The starting design is an antibody Fv set against the helices of a bacterial four helix bundle protein.

Target: MANIEIMKQIIRSSGSVGANYIEANEALSKKDFAMRVKICRKEAKESRYWLKLIEVMGEDTEKRRQSLINEATELMKIFGSIVEKVK

Starting design: VH: EVKLEESGGGLVQPGRSMKLSCVASGFTSDDPSINWVRQSPEKGLEWIAQINVLDGDVETYYSDSVKGRFTISRDDSKSSVYLQMKNLRSEDMGIYYCTWGVVTMENWGQGTSVTVSS VL: DVVMTQTPLSLPVSLGDQASISCRSSQSLVNLFGFNQLHWYLQKPGQSPKLLIHRASNRASGVPDRFSGSGSGTDFTLKISRVEAEDLGVYFCSQGLQLPLTFGGGTKLELK

Modelled complex:
């Protein structure tokens, strides 16, 4: 897959995490909240996947990529824990 | 609640090696996320290394100050994470904590003291 | 590296006072996902640090509501509405946005 297509997927999936978390905070029920948080976890996992595939040039950019993977990892674990607590 | 206990600190001569252990308990079979953080009067709190396990992926990260000298590893059968420290320097001296979490350190152990003395 | 600057370095108080501690980062802490990766810890005398606030404003489990965090981007504040004796110690901010993870220099909350 070309790097441009990977970048589009990173932008889409990372934006989806934020959008779905906003919707989760406005949820009217525990079921709706849990569904939204599950989507957040899925999109964070997808963002992490694409970040692991993208090829970058230079040491500073590689450190930034690794930091973003690290951020996505935390979000997956946080959202997973939230889902467990509400079920 | 996750509980962490460090061990393995003590007195070590410059250039020598030391291995720290971190035992985690009160945790379900979730994938571990462990940092090592050290504290000294001169530098305050300083992040050292991280190991994350997520869906079979194991990732490790190191600060530039220890890269190539320190190695973080795990033994899931003992619910343990280790920090192998080689070629120790005086600037490595301090209290070493293991912490639970990726970038938010939700739980901290009691710390183990590392003294590097000639 | 992201530099974290805390002010003041020492904050003398009387019990019952309000206290306010500032933390500034050398760059925005808003991550790709829209969260502020700024965290607060308290280290009581003789103890290891403990999490108080995560992601700027969220209290950790068991943290009293007299603690509140605010701010976004580069400027963050921790407030204690009524200082109690158990609140004394050193407060640290940290950023979780970028490796290496970095901490502020600390703010010592102490009695006058």
């Amino acid at each position: 897959m070309a790097n441009i297509e990977i970048m589009k997927q990173i932008i889409r999936s990372s934006g989806s995490v934020g959008a779905n978390y906003i919707e989760a905070n406005e949820a009217l029920s525990k079921k709706d909240f849990a569904m939204r948080v599950k989507i957040c976890r899925k999109e964070a996992k997808e963002s992490r996947y694409w970040l692991k595939l993208i090829e970058v040039m230079g040491e500073d950019t590689e450190k930034r990529r690794q930091s973003l993977i690290n951020e996505a990892t935390e979000l997956m674990k946080i959202f997973g824990s939230i889902v467990e607590k509400v079920k | 609640e996750v509980k962490l206990e460090e061990s393995g600190g003590g007195l070590v001569q410059p250039g020598r090696s030391m291995k720290l252990s971190c035992v985690a308990s009160g945790f379900t079979s979730d994938d571990p996320s462990i940092n090592w953080v050290r504290q000294s009067p001169e530098k305050g709190l300083e992040w050292i290394a991280q190991i994350n396990v997520l869906d079979g992926d194991v990732e490790t990260y190191y600060s530039d100050s220890v890269k190539g000298r320190f190695t973080i590893s795990r033994d899931d059968s003992k619910s343990s994470v280790y920090l192998q420290m080689k070629n120790l320097r005086s600037e490595d001296m301090g209290i070493y904590y293991c912490t639970w979490g990726v970038v938010t350190m939700e739980n901290w152990g009691q710390g183990t003291s590392v003294t590097v003395s000639s | 590296d992201v530099v974290m600057t805390q002010t003041p370095l020492s904050l003398p108080v009387s019990l019952g006072d309000q206290a306010s501690i500032s933390c500034r980062s050398s760059q925005s802490l808003v991550n790709l996902f829209g969260f502020n990766q700024l965290h607060w810890y308290l280290q009581k005398p003789g103890q290891s640090p403990k999490l108080l606030i995560h992601r700027a404003s969220n209290r950790a489990s068991g943290v009293p509501d007299r603690f509140s965090g605010s701010g976004s981007g580069t400027d963050f504040t921790l407030k204690i509405s009524r200082v109690e004796a158990e609140d004394l110690g050193v407060y640290f901010c940290s950023q979780g946005l970028q490796l290496p993870l970095t901490f502020g220099g600390g703010t010592k909350l102490e009695l006058k």

Numbering runs sequentially along each chain; binder residues carry VH or VL, and the rest are the target's. The structures and binding effects here, however plausible, are computed rather than measured.

VH CDR-H1 hydrogen-bonds to Lys77, CDR-H3 grips Glu74, and acidic residues in CDR-H2 pair with Lys45, Arg48 and Lys52. From CDR-L1, VL Phe33 and VL Phe35 cover a patch that includes Val17, Tyr21 and Leu75. Each mutant is compared with the parent, the best design so far.

## Mutant 1: VL L97F

Applied to the starting design, VL L97F is predicted to favor binding. The CDR-L3 leucine only grazes Ser67 and Glu71, whereas phenylalanine lies against Arg64 and adds a backbone hydrogen bond to it. A flat ring suits arginine's long side chain, which may outweigh VL Phe33 losing touch with Glu71. This becomes the parent.

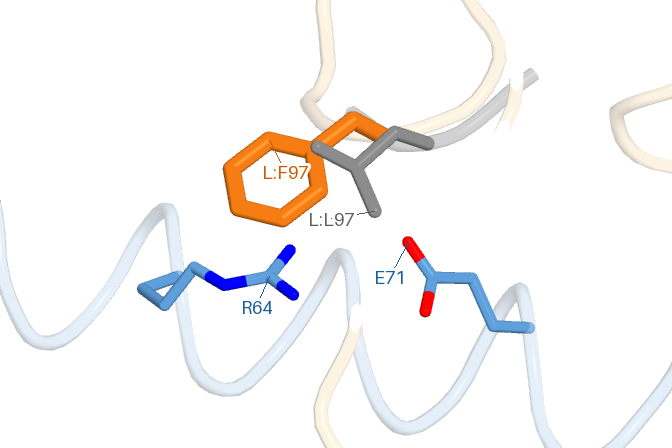
VL L97F near Arg64 and Glu71, with the old side chain gray, the new one orange and target residues blue. Dashes in these pictures mark polar contacts in a single prediction; the text goes by what most predictions agree on, which may be fewer bonds.

## Mutant 2: VL F97M

Modeling suggests that, upon VL F97M, the binder loses much of its affinity. No reliable pose emerges to replace the ring's contact with Arg64. Flexible methionine may be a poor substitute for a flat surface, though that does not explain why the original leucine was tolerated. VL Phe97 stays.

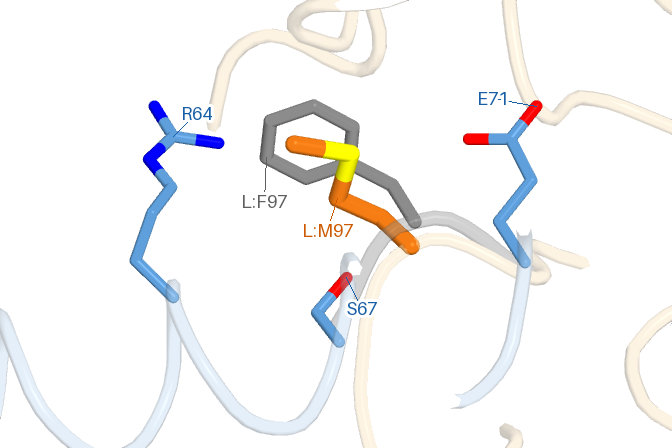
VL F97M near Arg64, Ser67 and Glu71.

## Mutant 3: VL L99Y

With VL L99Y, the predicted binding ranks below the parent's. Tyrosine keeps this CDR-L3 position's backbone hydrogen bond to Ser67, rests against Gln66, Ser67 and Asn70, and hydrogen-bonds to Asn70. However, VH Val53 loses its bond to Lys77, and VH Leu54 leaves Met76 and Lys77. The local gain seems to cost VH some grip, and the edit is dropped.

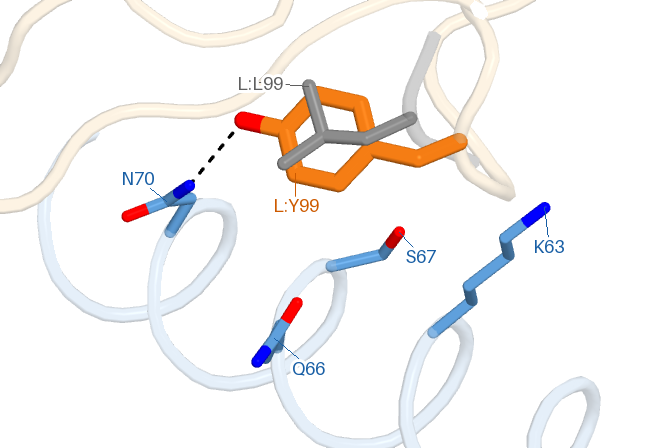
VL L99Y near Gln66, Ser67 and Asn70.

## Mutant 4: VL L99W

VL L99W is expected to disfavor binding. Tryptophan also keeps the backbone bond and spreads over Gln66, Ser67 and Asn70, while VH Ser33 loses its hydrogen bond to Lys77. Both aromatics thus disturb contacts with Lys77, suggesting that bulk here changes how VH sits. Leucine remains.

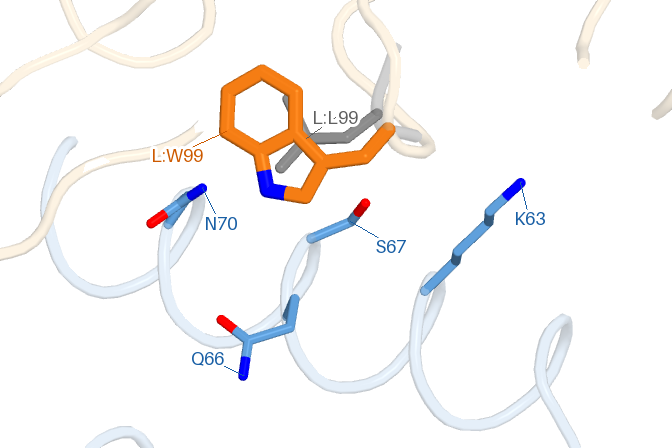
VL L99W near Gln66, Ser67 and Asn70.

## Mutant 5: VL F33L

Upon VL F33L, the modeled affinity falls sharply. The CDR-L1 phenylalanine nestles among Ser14, Val17, Ser47, Ala72 and Leu75; with leucine, the binder finds no dependable placement. Being hydrophobic is apparently not enough for a site that seems to need the ring's size and shape. The parent is unchanged.

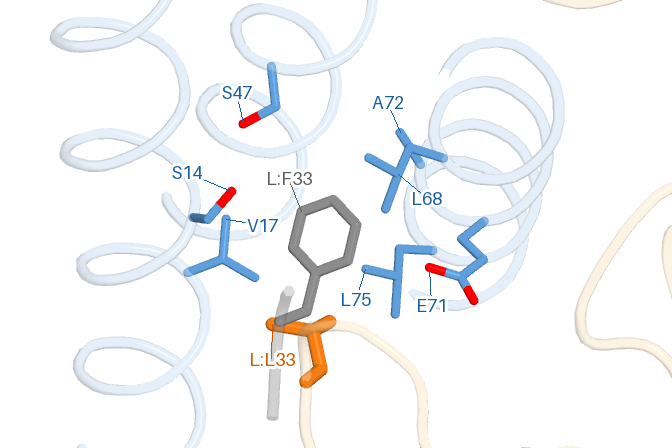
VL F33L near Ser14, Val17, Ser47, Ala72 and Leu75.

## Mutant 6: VL Q37N

With VL Q37N, the binder is predicted to rank above the parent. The CDR-L1 glutamine simply leans on Glu71, while asparagine, one carbon shorter, hydrogen-bonds to it. The shorter reach probably places the amide better. VL Phe33 also regains Glu71, and VL Leu99 settles against Gln66 and Ser67. The edit is carried forward.

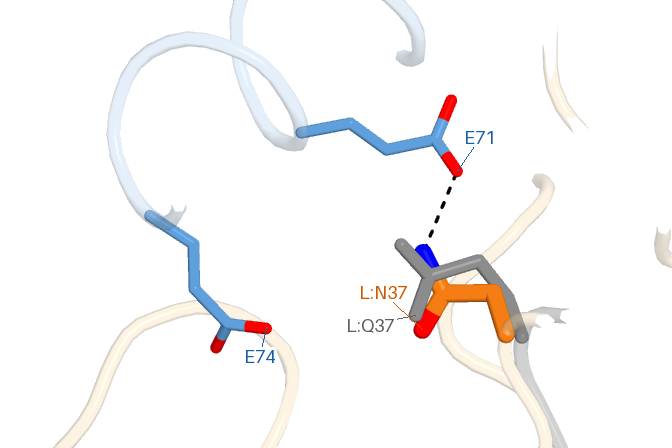
VL Q37N near Glu71 and Glu74.

## Mutant 7: VL N31T

Applied to this new parent, VL N31T improves computed binding. Like asparagine, threonine touches and hydrogen-bonds to Glu71, but it also reaches Leu68. Its hydroxyl and methyl plausibly suit an acid beside a hydrophobic residue. VL Leu32 lets go of Ser14 and Leu68, while Glu74 gains a backbone bond from VH Val102 and a salt bridge from VL Arg55. The threonine is kept.

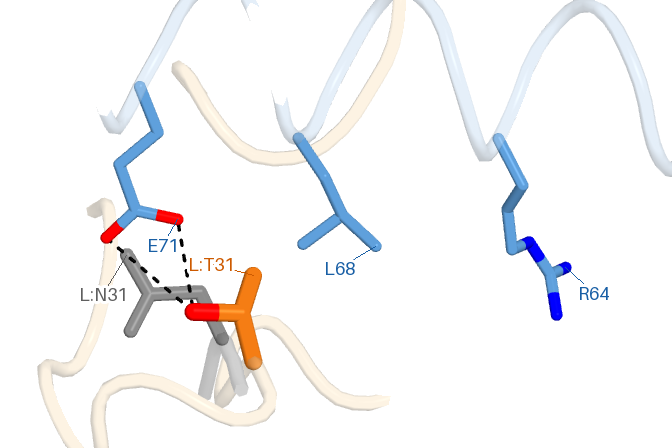
VL N31T near Arg64, Leu68 and Glu71.

## Mutant 8: VL Q98P

Modeling suggests that VL Q98P costs a great deal of affinity. The CDR-L3 glutamine hydrogen-bonds to Arg64, but proline merely brushes Ser67. Proline has no polar side chain and restricts the backbone, either of which could hurt despite new contacts elsewhere, including VL Phe97 with Leu68. Glutamine stays.

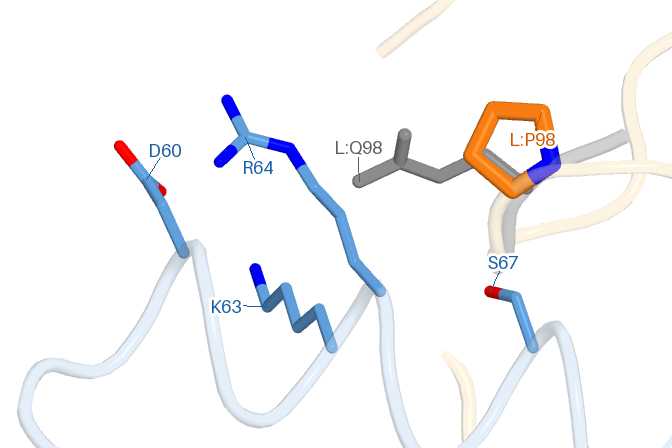
VL Q98P near Lys63, Arg64 and Ser67.

## Mutant 9: VH G101S

With VH G101S, the binder likely ranks alongside the parent in predicted binding. The CDR-H3 glycine hardly meets Glu74, and serine makes no consistent target contact. VL Phe35 picks up Phe79, while VH Val102 loses its contact with Asn70 and its bond to Glu74. A small hydroxyl seems to offer little here, and the edit is not adopted.

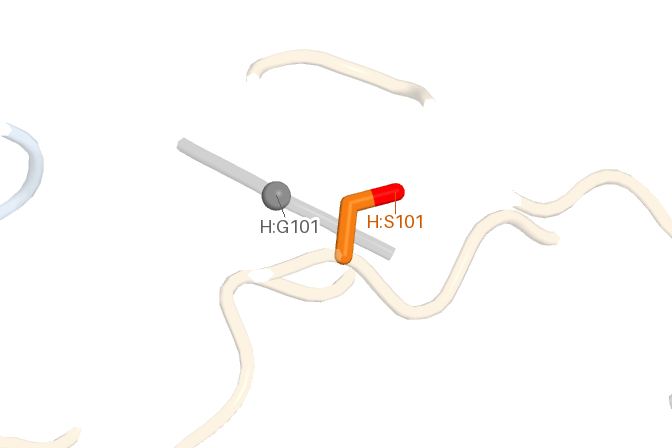
VH G101S, with no target residue close enough to be drawn.

## Mutant 10: VL N37H

VL N37H is predicted to weaken binding. Histidine preserves the hydrogen bond to Glu71 and presses against that residue, but VL Thr31 loses Leu68 and VL Arg55 loses its salt bridge to Glu74. The larger ring may displace its neighbors, so the parent keeps asparagine.

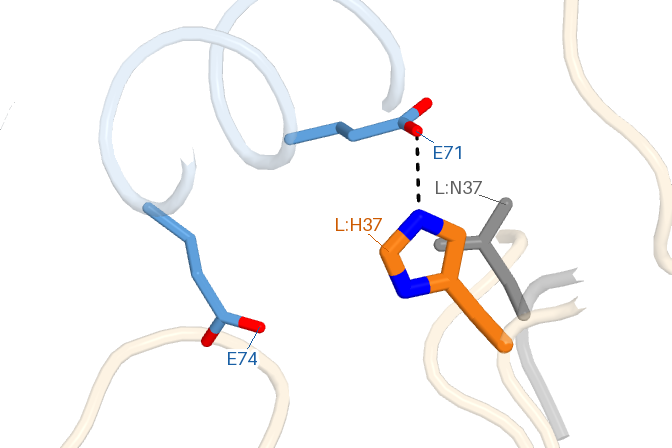
VL N37H near Glu71 and Glu74.

## Mutant 11: VL F35M

Upon VL F35M, the binder loses affinity in the model. The CDR-L1 phenylalanine spans Tyr21 and Leu75, while methionine holds only Leu75. VL Thr31 also slips off Leu68, and VL Asn37 loses its bond to Glu71. The ring probably both covers the patch and steadies the loop, and it is retained.

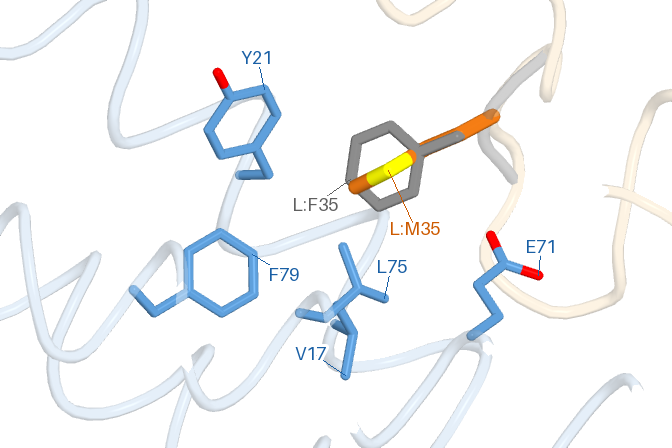
VL F35M near Val17, Tyr21 and Leu75.

## Mutant 12: VH T104L

With VH T104L, computed binding is about level with the parent's. This CDR-H3 position keeps its backbone bond to Glu74 but trades the hydroxyl's bond for nonpolar contact. VH Asp55 gains salt bridges to Arg48 and Lys52, while other VH hydrogen bonds to Asn70 and Lys77 disappear. The changes appear to cancel, and threonine stays.

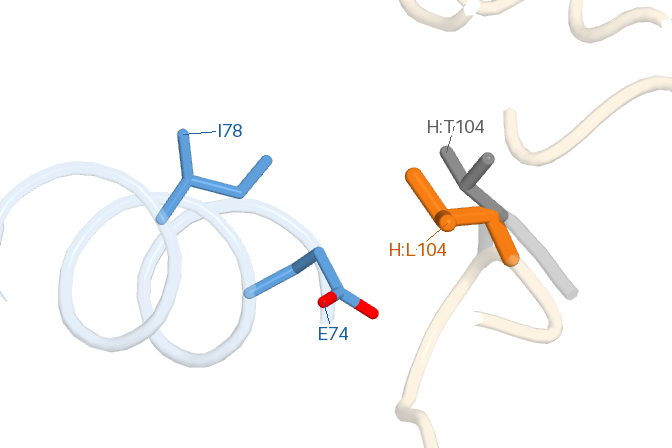
VH T104L near Glu74 and Ile78.

## Mutant 13: VH G101L

Applied to the parent, VH G101L is expected to strengthen binding. Where glycine offers almost nothing, leucine fits against Glu74, Lys77 and Ile78. It probably fills space that serine could not, covering Ile78 and the carbon stretches of the two charged residues. VH Ser33 loses its bond to Lys77 and VH Glu59 its bridge to Arg48, yet this becomes the parent.

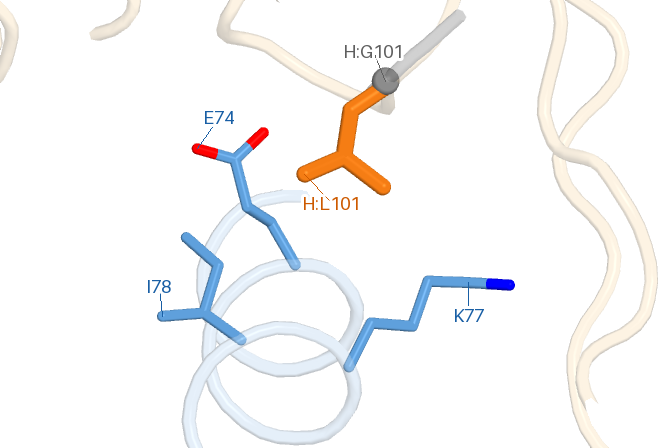
VH G101L near Glu74, Lys77 and Ile78.

## Mutant 14: VL N37S

Modeling suggests that VL N37S lowers affinity. Asparagine's hydrogen bond to Glu71 gives way to no lasting contact, presumably because serine is too short. VL Thr31 also loses Leu68, and VL Phe35 loses Val17. Asparagine stays, its length apparently a better match than serine's, glutamine's or histidine's.

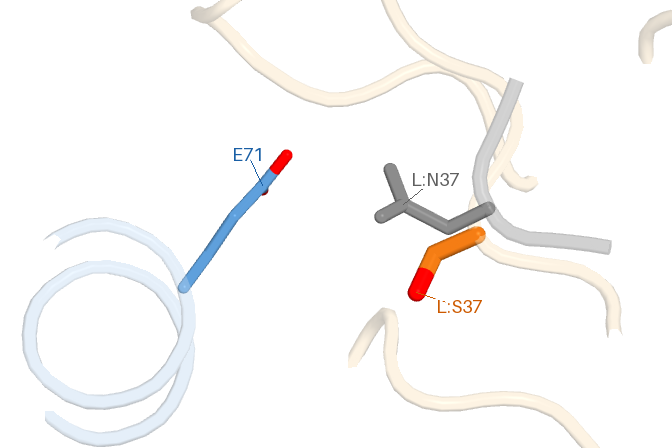
VL N37S near Glu71.

## Mutant 15: VH S33D

With VH S33D, the binder is predicted to rank far below the parent. The CDR-H1 serine now only skims Lys77, and aspartate instead forms a salt bridge with Lys45 in a shifted pose. VH Asp31 and VH Val53 lose their backbone bonds to Lys77, and VH Asn52 its bond to Asn70. The new charge pair seems to pull the binder out of register, and the edit is discarded.

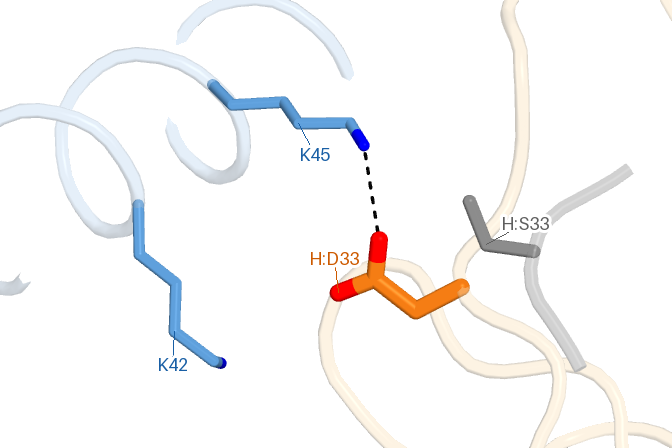
VH S33D near Lys42 and Lys45, with the old binder laid onto the new pose.

## Mutant 16: VH D31K

VH D31K disfavors binding in the prediction. The CDR-H1 aspartate bonds to Lys77 through its backbone, whereas lysine scarcely reaches it. VH Leu101 also leaves Lys77, and CDR-H2 loses salt bridges to Arg48 and Lys52. A positive charge may be unwelcome near this basic surface, so aspartate remains.

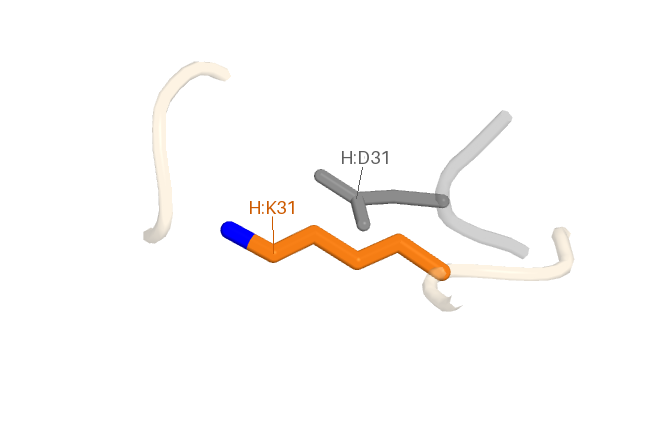
VH D31K, with no target residue close enough to be drawn.

## Mutant 17: VL F33V

Upon VL F33V, modeled affinity drops steeply. The parent's ring touches Ser14, Val17, Ser47, Leu68, Glu71, Ala72 and Leu75, and valine yields no trustworthy pose. As with leucine, a smaller aliphatic side chain probably leaves this site underfilled. Phenylalanine is kept.

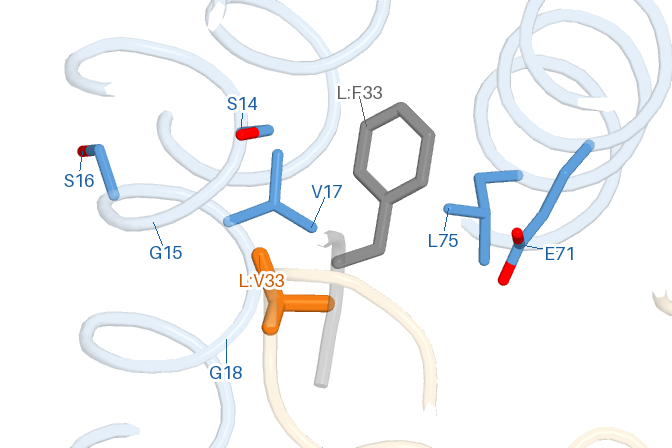
VL F33V near Ser14, Val17, Glu71 and Leu75, with the mutant laid onto the earlier design's pose.

## Mutant 18: VL T31Q

With VL T31Q, predicted binding ranks far below the parent's. Threonine contacts Leu68 and bonds to Glu71, but glutamine leaves the binder without a convincing placement. Since the shorter asparagine is also accommodated, length is a likelier problem than the amide itself. Threonine stays.

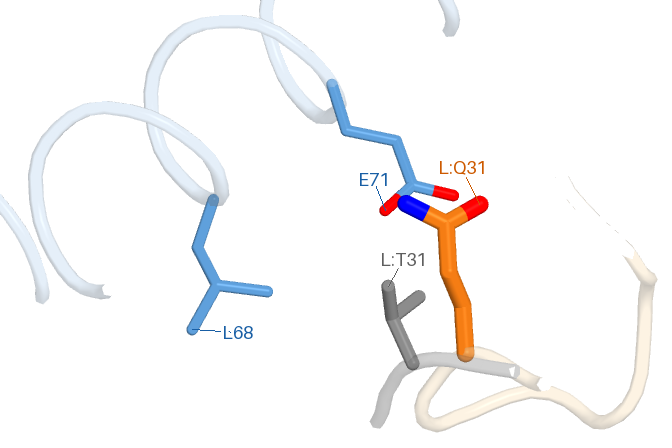
VL T31Q near Leu68 and Glu71, with the mutant laid onto the earlier design's pose.

## What this target wants

The best design is mutant 13, combining VL L97F, VL Q37N, VL N31T and VH G101L. Its interface is modeled with confidence, and its predicted binding is far better than the starting design's.

Final design: VH: EVKLEESGGGLVQPGRSMKLSCVASGFTSDDPSINWVRQSPEKGLEWIAQINVLDGDVETYYSDSVKGRFTISRDDSKSSVYLQMKNLRSEDMGIYYCTWLVVTMENWGQGTSVTVSS VL: DVVMTQTPLSLPVSLGDQASISCRSSQSLVTLFGFNNLHWYLQKPGQSPKLLIHRASNRASGVPDRFSGSGSGTDFTLKISRVEAEDLGVYFCSQGFQLPLTFGGGTKLELK

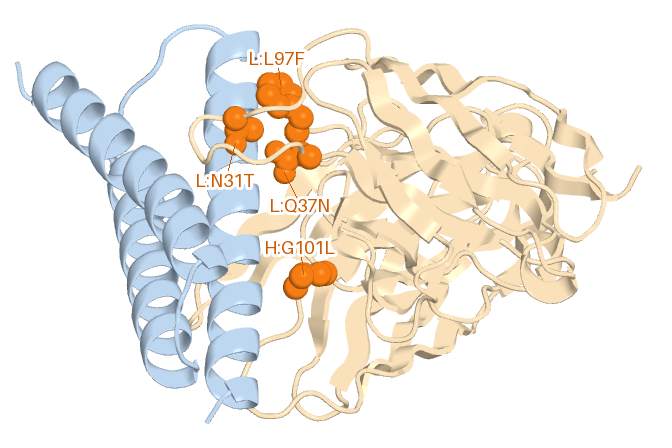
The final complex, with the target pale blue, the binder pale orange and side chains that differ from the start as orange spheres.

The predictions favor aromatic rings at VL 33 and VL 35 over the patch around Val17, Tyr21 and Leu75. They favor compact hydrogen-bonding side chains for Glu71: threonine at VL 31 and asparagine at VL 37. Arg64 is best served by phenylalanine at VL 97, with glutamine kept at VL 98.

In VH, they favor leucine at position 101 against Glu74, Lys77 and Ile78. The best design also keeps backbone bonds from VH 102–104 to Glu74 and from VH 31 and VH 53 to Lys77, with VH Asp57 and VH Glu59 meeting the basic patch of Arg48 and Lys52.

They disfavor aliphatic replacements for the three VL rings, large aromatics at VL 99, proline at VL 98, glutamine at VL 31, histidine or serine at VL 37, lysine at VH 31 and aspartate at VH 33. Across these predictions, a new contact helps only when the rest of the interface stays largely in place.